# Reading an antibody interface on a CopG-like protein, swap by swap

The target is a CopG-like ribbon-helix-helix domain-containing protein from Cyanophyceae, the cyanobacteria.

Target sequence: MKRLAGYLPDPVFEYLEKWAEEENRSLSSLVGFVLERAVRERQKERGETMPSKSEPLPDYKNLAQVVMHHLSKLVDSGKFPNGRLKELMSGAAPTEVEVLRIALICGLTEEYVSSLPLNGGSNAKSTSRTK

The binder is an antibody Fv, made of a heavy-chain and a light-chain variable domain.

Starting design: VH: QVQLVQSGAEVKKPGASVKVSCKASGYTFTNYFMHWVRQAPGQGLEWMGRIFVKQGVTKYAPRLQDRVTMTRDTSTSTVYMELSSLRSEDTAVYYCARFYSFKNIYWGQGTTVTVSS VL: DVVMTQSPLSLPVTLGQPASISCKSSQSLLDRDDDTILNWFQQRPGQSPRRLIYWISKLDSGVPDRFSGSGSGTDFTLKISRVEAEDVGVYYCMQAESDLPTFGQGTRLEIK

Predicted complex (target, then binder):
């Protein structure tokens, strides 16, 4: 992933801060989600298709799928001790801090991540996802 | 609005057990963790443990893990903390608290447990 | 276990003057971005604790801006720019980075 920086009018920045707080996600995570959606909408308007390797967020059946799908980001974050991500992929229950970390890194809400089953259950309830 | 309402005060003898309840309302109970924190008279806060309500999975403070049990009943939106083999040092106010990283932690009103011979 | 050590343990302050409370962790709290879980709580006499500050420096809803938090690594500070009578109580730092949340001993703030 590449870093982006810029300046926003104060009302826009303040709105994004409120929005991030309402969804229990970082400002950076929200900004990335909004920009990705905007790019997709522009591509759709121009008749362009997403590359087959560009991956929309799937509906996850369980927490292990979230971890597997985002494994490289989670490893690169340095926020998980050696072997911990394997435990989570095997159905171990997360800590509250890990729910926060997974949500922030993966562009999901804490409530959505907490709603997911641990052991291959049905899809989580459709709550506040990466909108 | 979020509310955490705890059971009433308890007086116990050493060696007994106590079970404190915490009834939650105003949010989706199963999507959150519930913490227990206690405070002995004139002393600081001590984290006891927490439960992930969805699965009932717990983590306890090492000093208490042999004596504490946390459970929940999703049909009544209630979390329970049980402390066994009570000692006089367990005299304290016991709080339940809900954590949500971007919002205020909500605290129950506290439950006084007195352990006296 | 991560031990949180507060100083001072007793803090008498004159109304309208600043106050500063130190909290030191026995291990460096990982600070790679703005989400280090280091919180400050206030407990007024006879009340349940209330969160003032989360993630080192972010003010909780309804907390006056005379409160501020700072720090990194092992050293964290809560500041009150001008102490008011309502600020009397005990202040606790808490870390949750280590999977075992731990509180500092508390700092009792009193008006001289």
């Amino acid at each position: 992933m590449k870093r982006l920086a810029g300046y926003l009018p104060d009302p826009v920045f303040e709105y994004l801060e409120k929005w991030a707080e309402e969804e229990n996600r970082s400002l950076s995570s929200l900004v990335g989600f909004v920009l990705e959606r905007a790019v997709r909408e522009r591509q759709k308007e121009r008749g362009e298709t997403m590359p087959s390797k560009s991956e929309p967020l799937p509906d996850y059946k369980n927490l292990a799928q979230v971890v597997m799908h985002h494994l490289s980001k989670l490893v690169d974050s340095g926020k998980f001790p050696n072997g911990r991500l394997k435990e989570l992929m095997s159905g171990a229950a997360p800590t509250e801090v890990e729910v926060l970390r997974i949500a922030l890194i993966c562009g999901l809400t804490e409530e959505y991540v907490s709603s997911l089953p641990l052991n291959g259950g049905s899809n989580a309830k459709s709550t506040s996802r990466t909108k | 609005q979020v509310q955490l309402v705890q059971s009433g005060a308890e007086v116990k003898k050493p060696g007994a057990s106590v079970k404190v309840s915490c009834k939650a309302s105003g949010y989706t109970f199963t999507n959150y963790f519930m913490h227990w924190v206690r405070q002995a008279p004139g002393q600081g806060l001590e984290w006891m443990g927490r439960i992930f309500v969805k699965q009932g999975v717990t983590k306890y403070a090492p000093r208490l893990q042999d004596r504490v049990t946390m459970t929940r009943d999703t049909s009544t939106s209630t979390v329970y903390m049980e402390l066994s083999s009570l000692r006089s040092e367990d005299t304290a106010v016991y709080y339940c608290a809900r954590f949500y990283s971007f919002k205020n932690i909500y605290w129950g009103q506290g439950t006084t447990v007195t352990v006296s011979s | 276990d991560v031990v949180m050590t507060q100083s001072p343990l007793s803090l008498p302050v004159t109304l309208g003057q600043p106050a500063s409370i130190s909290c030191k962790s026995s291990q460096s709290l990982l600070d790679r971005d703005d989400d280090t879980i280091l919180n400050w709580f206030q407990q007024r006499p006879g009340q349940s604790p209330r969160r003032l500050i989360y993630w080192i420096s972010k003010l909780d809803s309804g907390v006056p801006d005379r409160f501020s938090g700072s720090g990194s690594g092992t050293d964290f500070t809560l500041k009150i720019s001008r102490v008011e009578a309502e600020d009397v109580g005990v202040y606790y730092c808490m870390q949750a980075e280590s999977d075992l949340p731990t509180f500092g001993q508390g700092t009792r703030l009193e008006i001289k």

The site on the target is largely helical. It offers acidic Glu96, Glu110 and Glu111, hydrophobic Val97, Val99, Leu100 and Leu104, basic Arg101, and polar Ser114 and Ser115. Its loop residues include Lys79, Ala93 to Thr95, and Leu116 to Leu118. Numbering runs sequentially along each chain and follows no antibody scheme.

Every structure here is computed, and every effect on binding is a prediction drawn from the modelled interface, with nothing measured. Each round applies one or more swaps to the best design so far and compares the two.

## Heavy-chain CDR-H1 and CDR-H2

Round 1 tests heavy-chain F33N on the target: probable impairment, and the predicted loss is large. In the starting design, heavy-chain Phe33 rests against target Thr95, Glu96 and Val99. With asparagine there, the antibody cannot be placed on the target with confidence, so there are no new contacts to read. A small polar amide is presumably a poor substitute for the broad surface of an aromatic ring. The starting design stays.

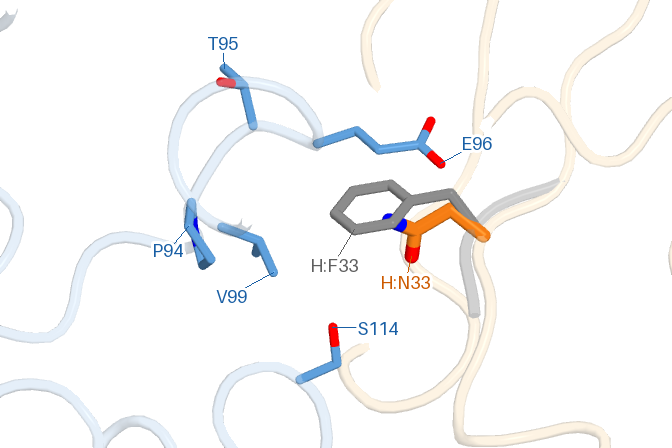
Heavy-chain F33N laid onto the earlier design's pose, with the old side chain in gray, the new one in orange, and target Pro94, Thr95, Glu96, Val99 and Ser114 in blue. These views use one predicted model apiece and draw its polar contacts as dashes; the description keeps to bonds found in a majority of the models.

Once heavy-chain K54Q is made in round 2, the binder is predicted to hold the target more tightly. Heavy-chain Lys54 leans on target Ser115 and hydrogen-bonds to its backbone. Glutamine keeps the bond, though not the packing in this model, so the contacts do not explain the gain. A neutral amide may simply supply that bond without the cost of partly stripping water from a charge. The swap is carried forward.

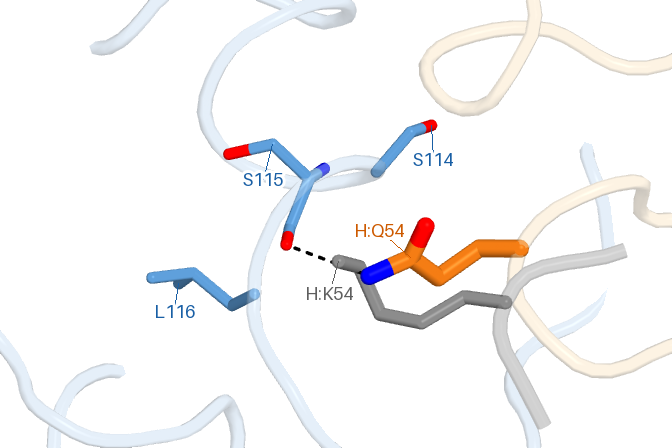
Heavy-chain K54Q beside target Ser114, Ser115 and Leu116.

Round 3 looks at heavy-chain F52K, and the predicted call is that it enhances binding. Heavy-chain Phe52 lies against target Pro94 and Ser114. Lysine still touches Pro94 and now hydrogen-bonds to the Ser114 backbone. Elsewhere, heavy-chain Asn31 gains a backbone hydrogen bond to target Ser114, while light-chain Asp33 loses its salt bridge with target Lys79.

Lysine has a hydrocarbon stem and a polar tip, which plausibly suits a spot where a proline ring sits near an available backbone carbonyl. This variant becomes the best design so far.

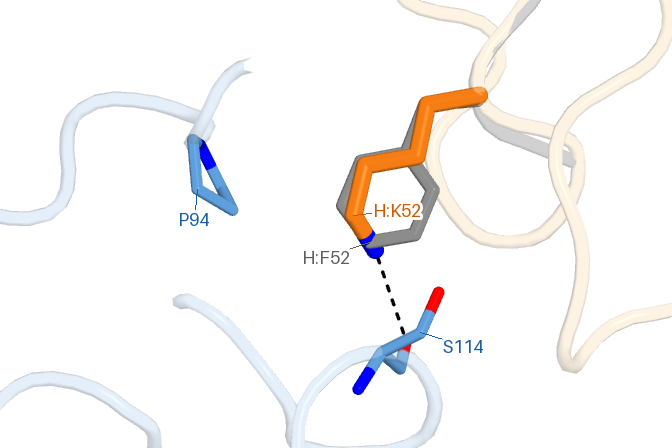
Heavy-chain F52K beside target Pro94 and Ser114.

In round 4, heavy-chain F33L is computed against the best design so far, and the outcome is strongly negative for binding. The ring that covers target Thr95, Glu96 and Val99 is removed, and again no reliable pose emerges. Leucine is hydrophobic where asparagine is polar, so greasiness alone seems insufficient. The size or flatness of phenylalanine probably matters, and heavy-chain Phe33 is retained.

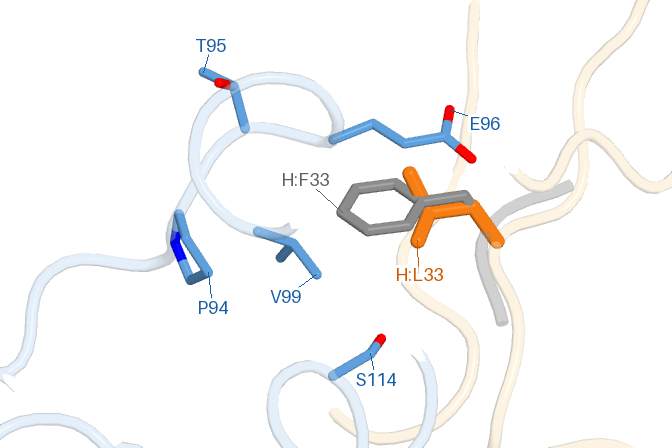
Heavy-chain F33L laid onto the earlier design's pose, with target Pro94, Thr95, Glu96, Val99 and Ser114.

## CDR-L1 and CDR-H3 against the target helices

If we introduce light-chain I37Y in round 5, what we see is looser predicted binding. Light-chain Ile37 nestles against target Val97 and Leu100. Tyrosine reaches the same residues, but the binding pose shifts. One reading is that the longer, rigid side chain fits this hydrophobic patch only if the antibody moves. Keeping the same partners does not guarantee the same fit, and the swap is dropped.

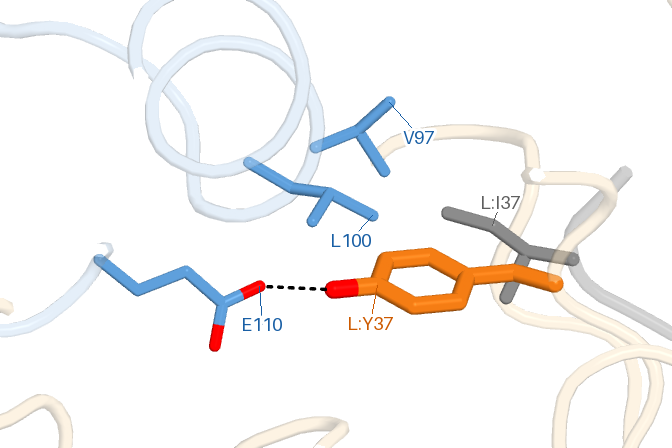
Light-chain I37Y with target Val97, Leu100 and Glu110.

With heavy-chain Y100F in place for round 6, the target is predicted to be engaged about as well as by the best design so far. Heavy-chain Tyr100 touches target Glu96, Glu110 and Glu111. It hydrogen-bonds to Glu96 through its own backbone and also bonds to the backbones of Glu110 and Glu111. Phenylalanine keeps only the packing against Glu96. The pose shifts, and light-chain Asp33 regains its salt bridge with target Lys79.

Either the tyrosine's bonds are worth little overall or the rearrangement offsets their loss. The swap is not kept.

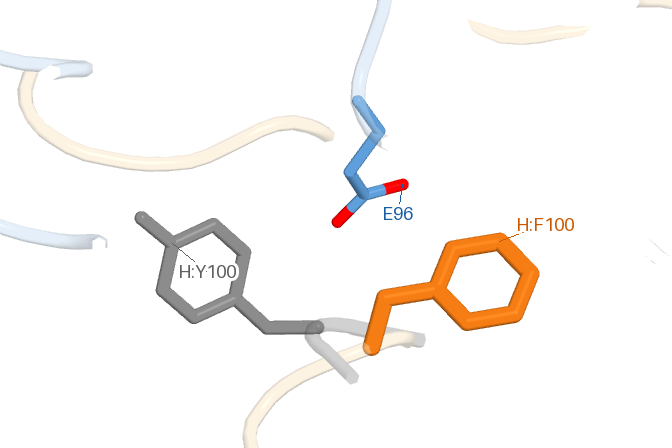
Heavy-chain Y100F beside target Glu96, with the old binder laid onto the new pose.

## CDR-H2 at target Ala93 and CDR-L3 at target Arg101

Round 7 tries heavy-chain V57H on the target: probable impairment, by a wide computed margin. Heavy-chain Val57 sits against target Ala93, and so does the histidine, which leaves the drop unexplained by contacts. A larger, more polar ring may be awkward where a compact hydrophobic side chain meets the target loop. Valine stays.

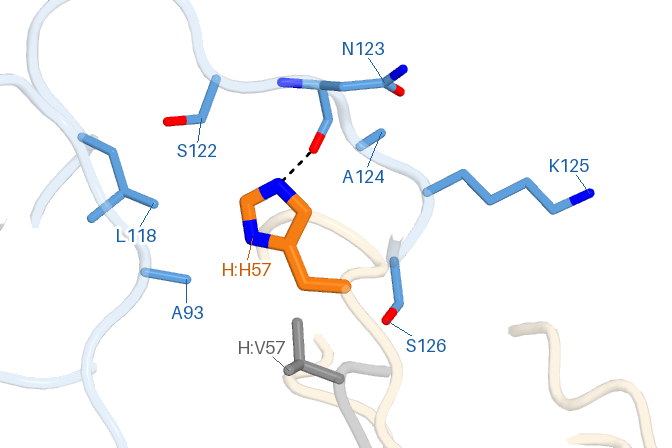
Heavy-chain V57H with target Ala93, Leu118 and Ser122 to Ser126.

Once light-chain E97Y is made in round 8, the binder is expected to hold the target more loosely. Light-chain Glu97 forms a salt bridge with target Arg101, whereas tyrosine only grazes that arginine and target Val97. The likely cost is giving up a charge pair and receiving almost no packing in return. Glutamate is retained.

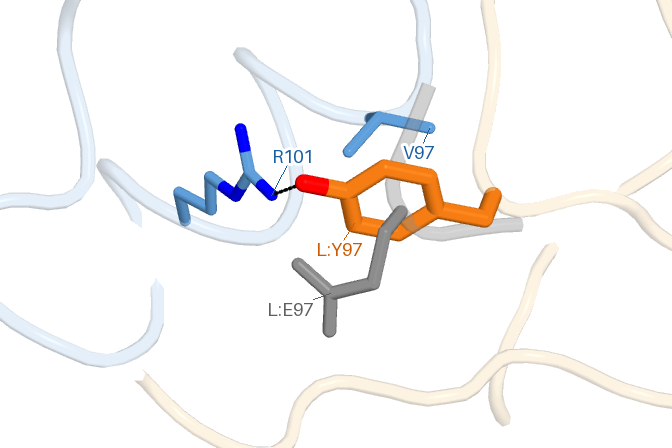
Light-chain E97Y beside target Val97 and Arg101.

## The heavy chain around target Glu96

Round 9 looks at heavy-chain F99S/Y100L, and the predicted call is that the pair greatly enhances binding. Heavy-chain Phe99 hardly reaches target Glu96, while serine hydrogen-bonds to it. Heavy-chain Leu100 preserves the tyrosine's backbone bond to Glu96 and its packing against target Glu110 and Glu111. It gives up the bonds to their backbones and the packing against Glu96.

The neighbors change too. Heavy-chain Phe102 leaves target Glu110 to lie against Glu96 and make a backbone hydrogen bond to it, and heavy-chain Lys103 gains a salt bridge with Glu110. Light-chain Trp55 loses touch with target Leu104.

Smaller side chains plausibly let CDR-H3 settle around the Glu96 carboxylate and point hydrogen-bond donors at it. Neither swap is tested alone, so the credit belongs to the pair, and both are carried forward.

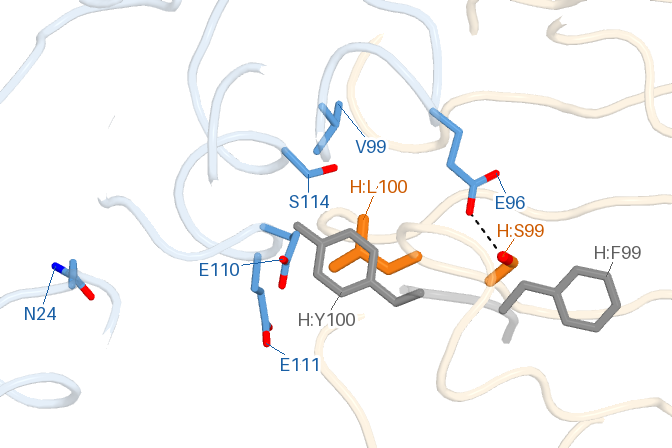
Heavy-chain F99S/Y100L with target Asn24, Glu96, Val99, Glu110, Glu111 and Ser114.

In round 10, heavy-chain F33I is computed against this new best design so far, and the outcome is sharply negative for binding. Without the phenylalanine over target Thr95, Glu96 and Val99, the antibody's placement is once more uncertain. Branched isoleucine fares like leucine and asparagine, even with the revised CDR-H3. That strengthens the inference that this surface needs a large, flat side chain, and heavy-chain Phe33 stays.

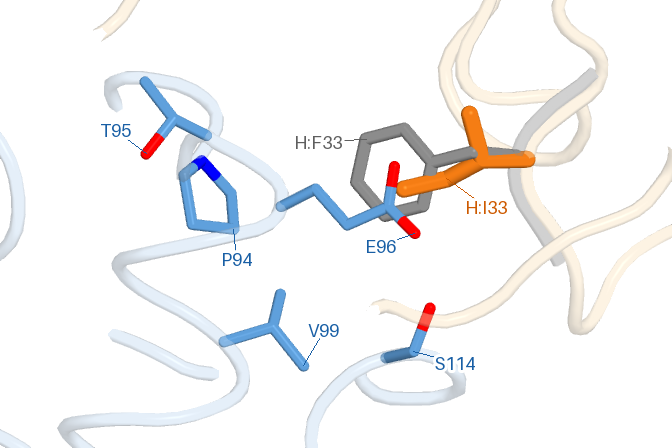
Heavy-chain F33I laid onto the earlier design's pose, with target Pro94, Thr95, Glu96, Val99 and Ser114.

## Polar side chains in CDR-L1, CDR-H1 and CDR-H2

If we introduce light-chain D35A in round 11, what we see is roughly steady predicted binding. Light-chain Asp35 forms salt bridges with target Lys79 and Arg101 in the starting design, but by now it only rests against target Leu100 and Leu104. Alanine trades that packing for a backbone hydrogen bond to Arg101. Meanwhile, light-chain Asp31 picks up salt bridges with Lys79 and Arg101, and light-chain Arg32 loses contact with Lys79.

This aspartate-rich loop seems to have several comparable ways of meeting the target's basic residues. The swap is not adopted.

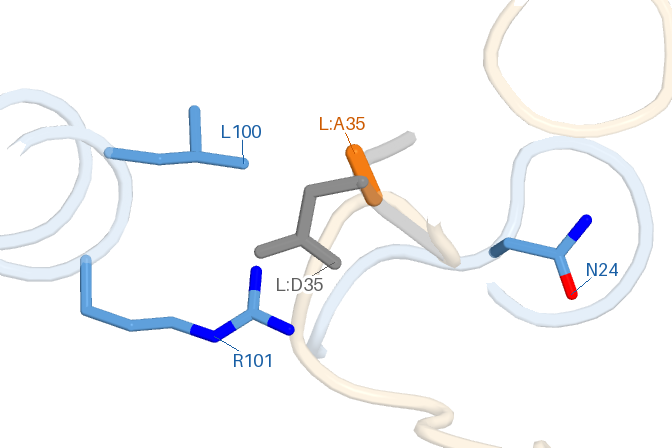
Light-chain D35A with target Asn24, Leu100 and Arg101, the old binder laid onto the new pose.

With heavy-chain Y32F in place for round 12, modelled binding is about level with the best design so far. Heavy-chain Tyr32 both touches and hydrogen-bonds to target Glu111, and phenylalanine, lacking the hydroxyl, keeps only the packing. Light-chain Asp31 gains salt bridges with target Lys79 and Arg101, light-chain Asp35 pairs with Arg101, and light-chain Arg32 comes away from Lys79. The hydroxyl appears dispensable, although those changes could mask a cost. Tyrosine stays.

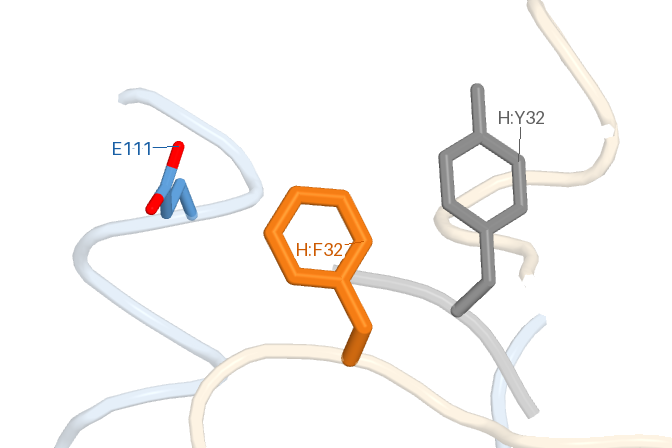
Heavy-chain Y32F beside target Glu111.

Round 13 tests light-chain R32Q on the target: the prediction is a probable wash. Light-chain Arg32 touches target Lys79 and holds its positive charge near both that lysine and target Arg101. Glutamine makes no lasting contact with the target. Relief from repulsion may cancel the lost packing, or water may already screen the charges. The swap is set aside.

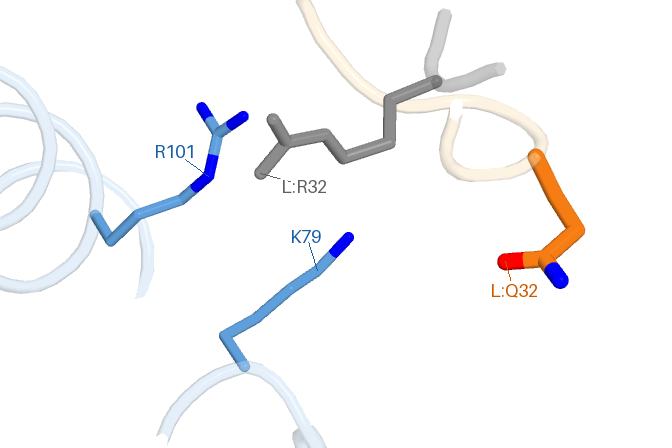
Light-chain R32Q with target Lys79 and Arg101.

In round 14, heavy-chain T58V is computed against the best design so far, and the outcome is essentially flat for binding. Neither threonine nor the similarly shaped valine consistently touches the target, which probably explains the indifference. Light-chain Arg32 loses its contact with target Lys79 at no apparent cost. Threonine is retained.

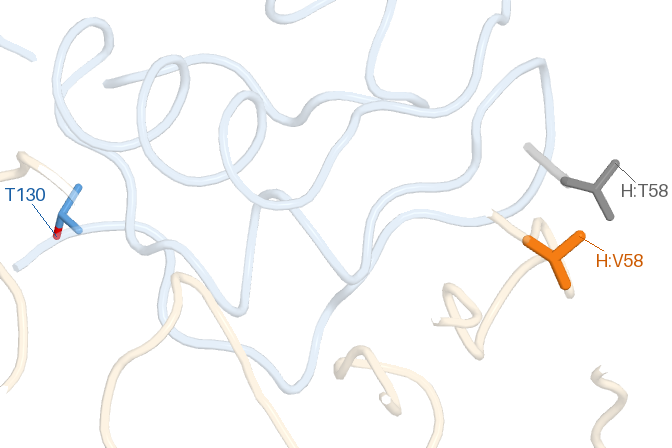
Heavy-chain T58V with target Thr130.

## The whole interface

The best design overall comes from round 9. It carries heavy-chain F52K/K54Q/F99S/Y100L with an unchanged light chain. It is predicted to bind far better than the starting design, and its interface is modelled with confidence.

Final design: VH: QVQLVQSGAEVKKPGASVKVSCKASGYTFTNYFMHWVRQAPGQGLEWMGRIKVQQGVTKYAPRLQDRVTMTRDTSTSTVYMELSSLRSEDTAVYYCARSLSFKNIYWGQGTTVTVSS VL: DVVMTQSPLSLPVTLGQPASISCKSSQSLLDRDDDTILNWFQQRPGQSPRRLIYWISKLDSGVPDRFSGSGSGTDFTLKISRVEAEDVGVYYCMQAESDLPTFGQGTRLEIK

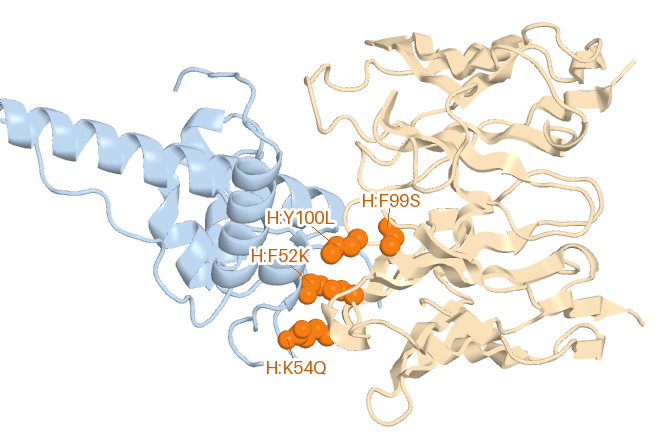
The whole final complex, with the target in pale blue, the binder in pale orange and the side chains that differ from the start as orange spheres.

The predictions favor a binder organized around target Glu96. Heavy-chain Phe33 lays its ring against that residue and its neighbors, while heavy-chain His35, Ser99 and the backbone from Leu100 to Phe102 supply hydrogen bonds. In CDR-H3, small polar Ser99 together with aliphatic Leu100 is preferred over the aromatic pair, with heavy-chain Lys103 meeting target Glu110.

In CDR-H2, the predictions favor Lys52 and neutral Gln54, which can donate hydrogen bonds to the backbone of target Ser114 and Ser115, and compact Val57 against target Ala93. On the light chain, they favor aliphatic Ile37 by target Leu100 and acidic Glu97 opposite target Arg101. Heavy-chain positions 32 and 58 and light-chain positions 32 and 35 tolerate the swaps tried, without gain.

The changes to avoid, by these predictions, are smaller nonaromatic residues at heavy-chain 33, bulky rings at heavy-chain 57 or light-chain 37, and trading away the charge pair at light-chain 97.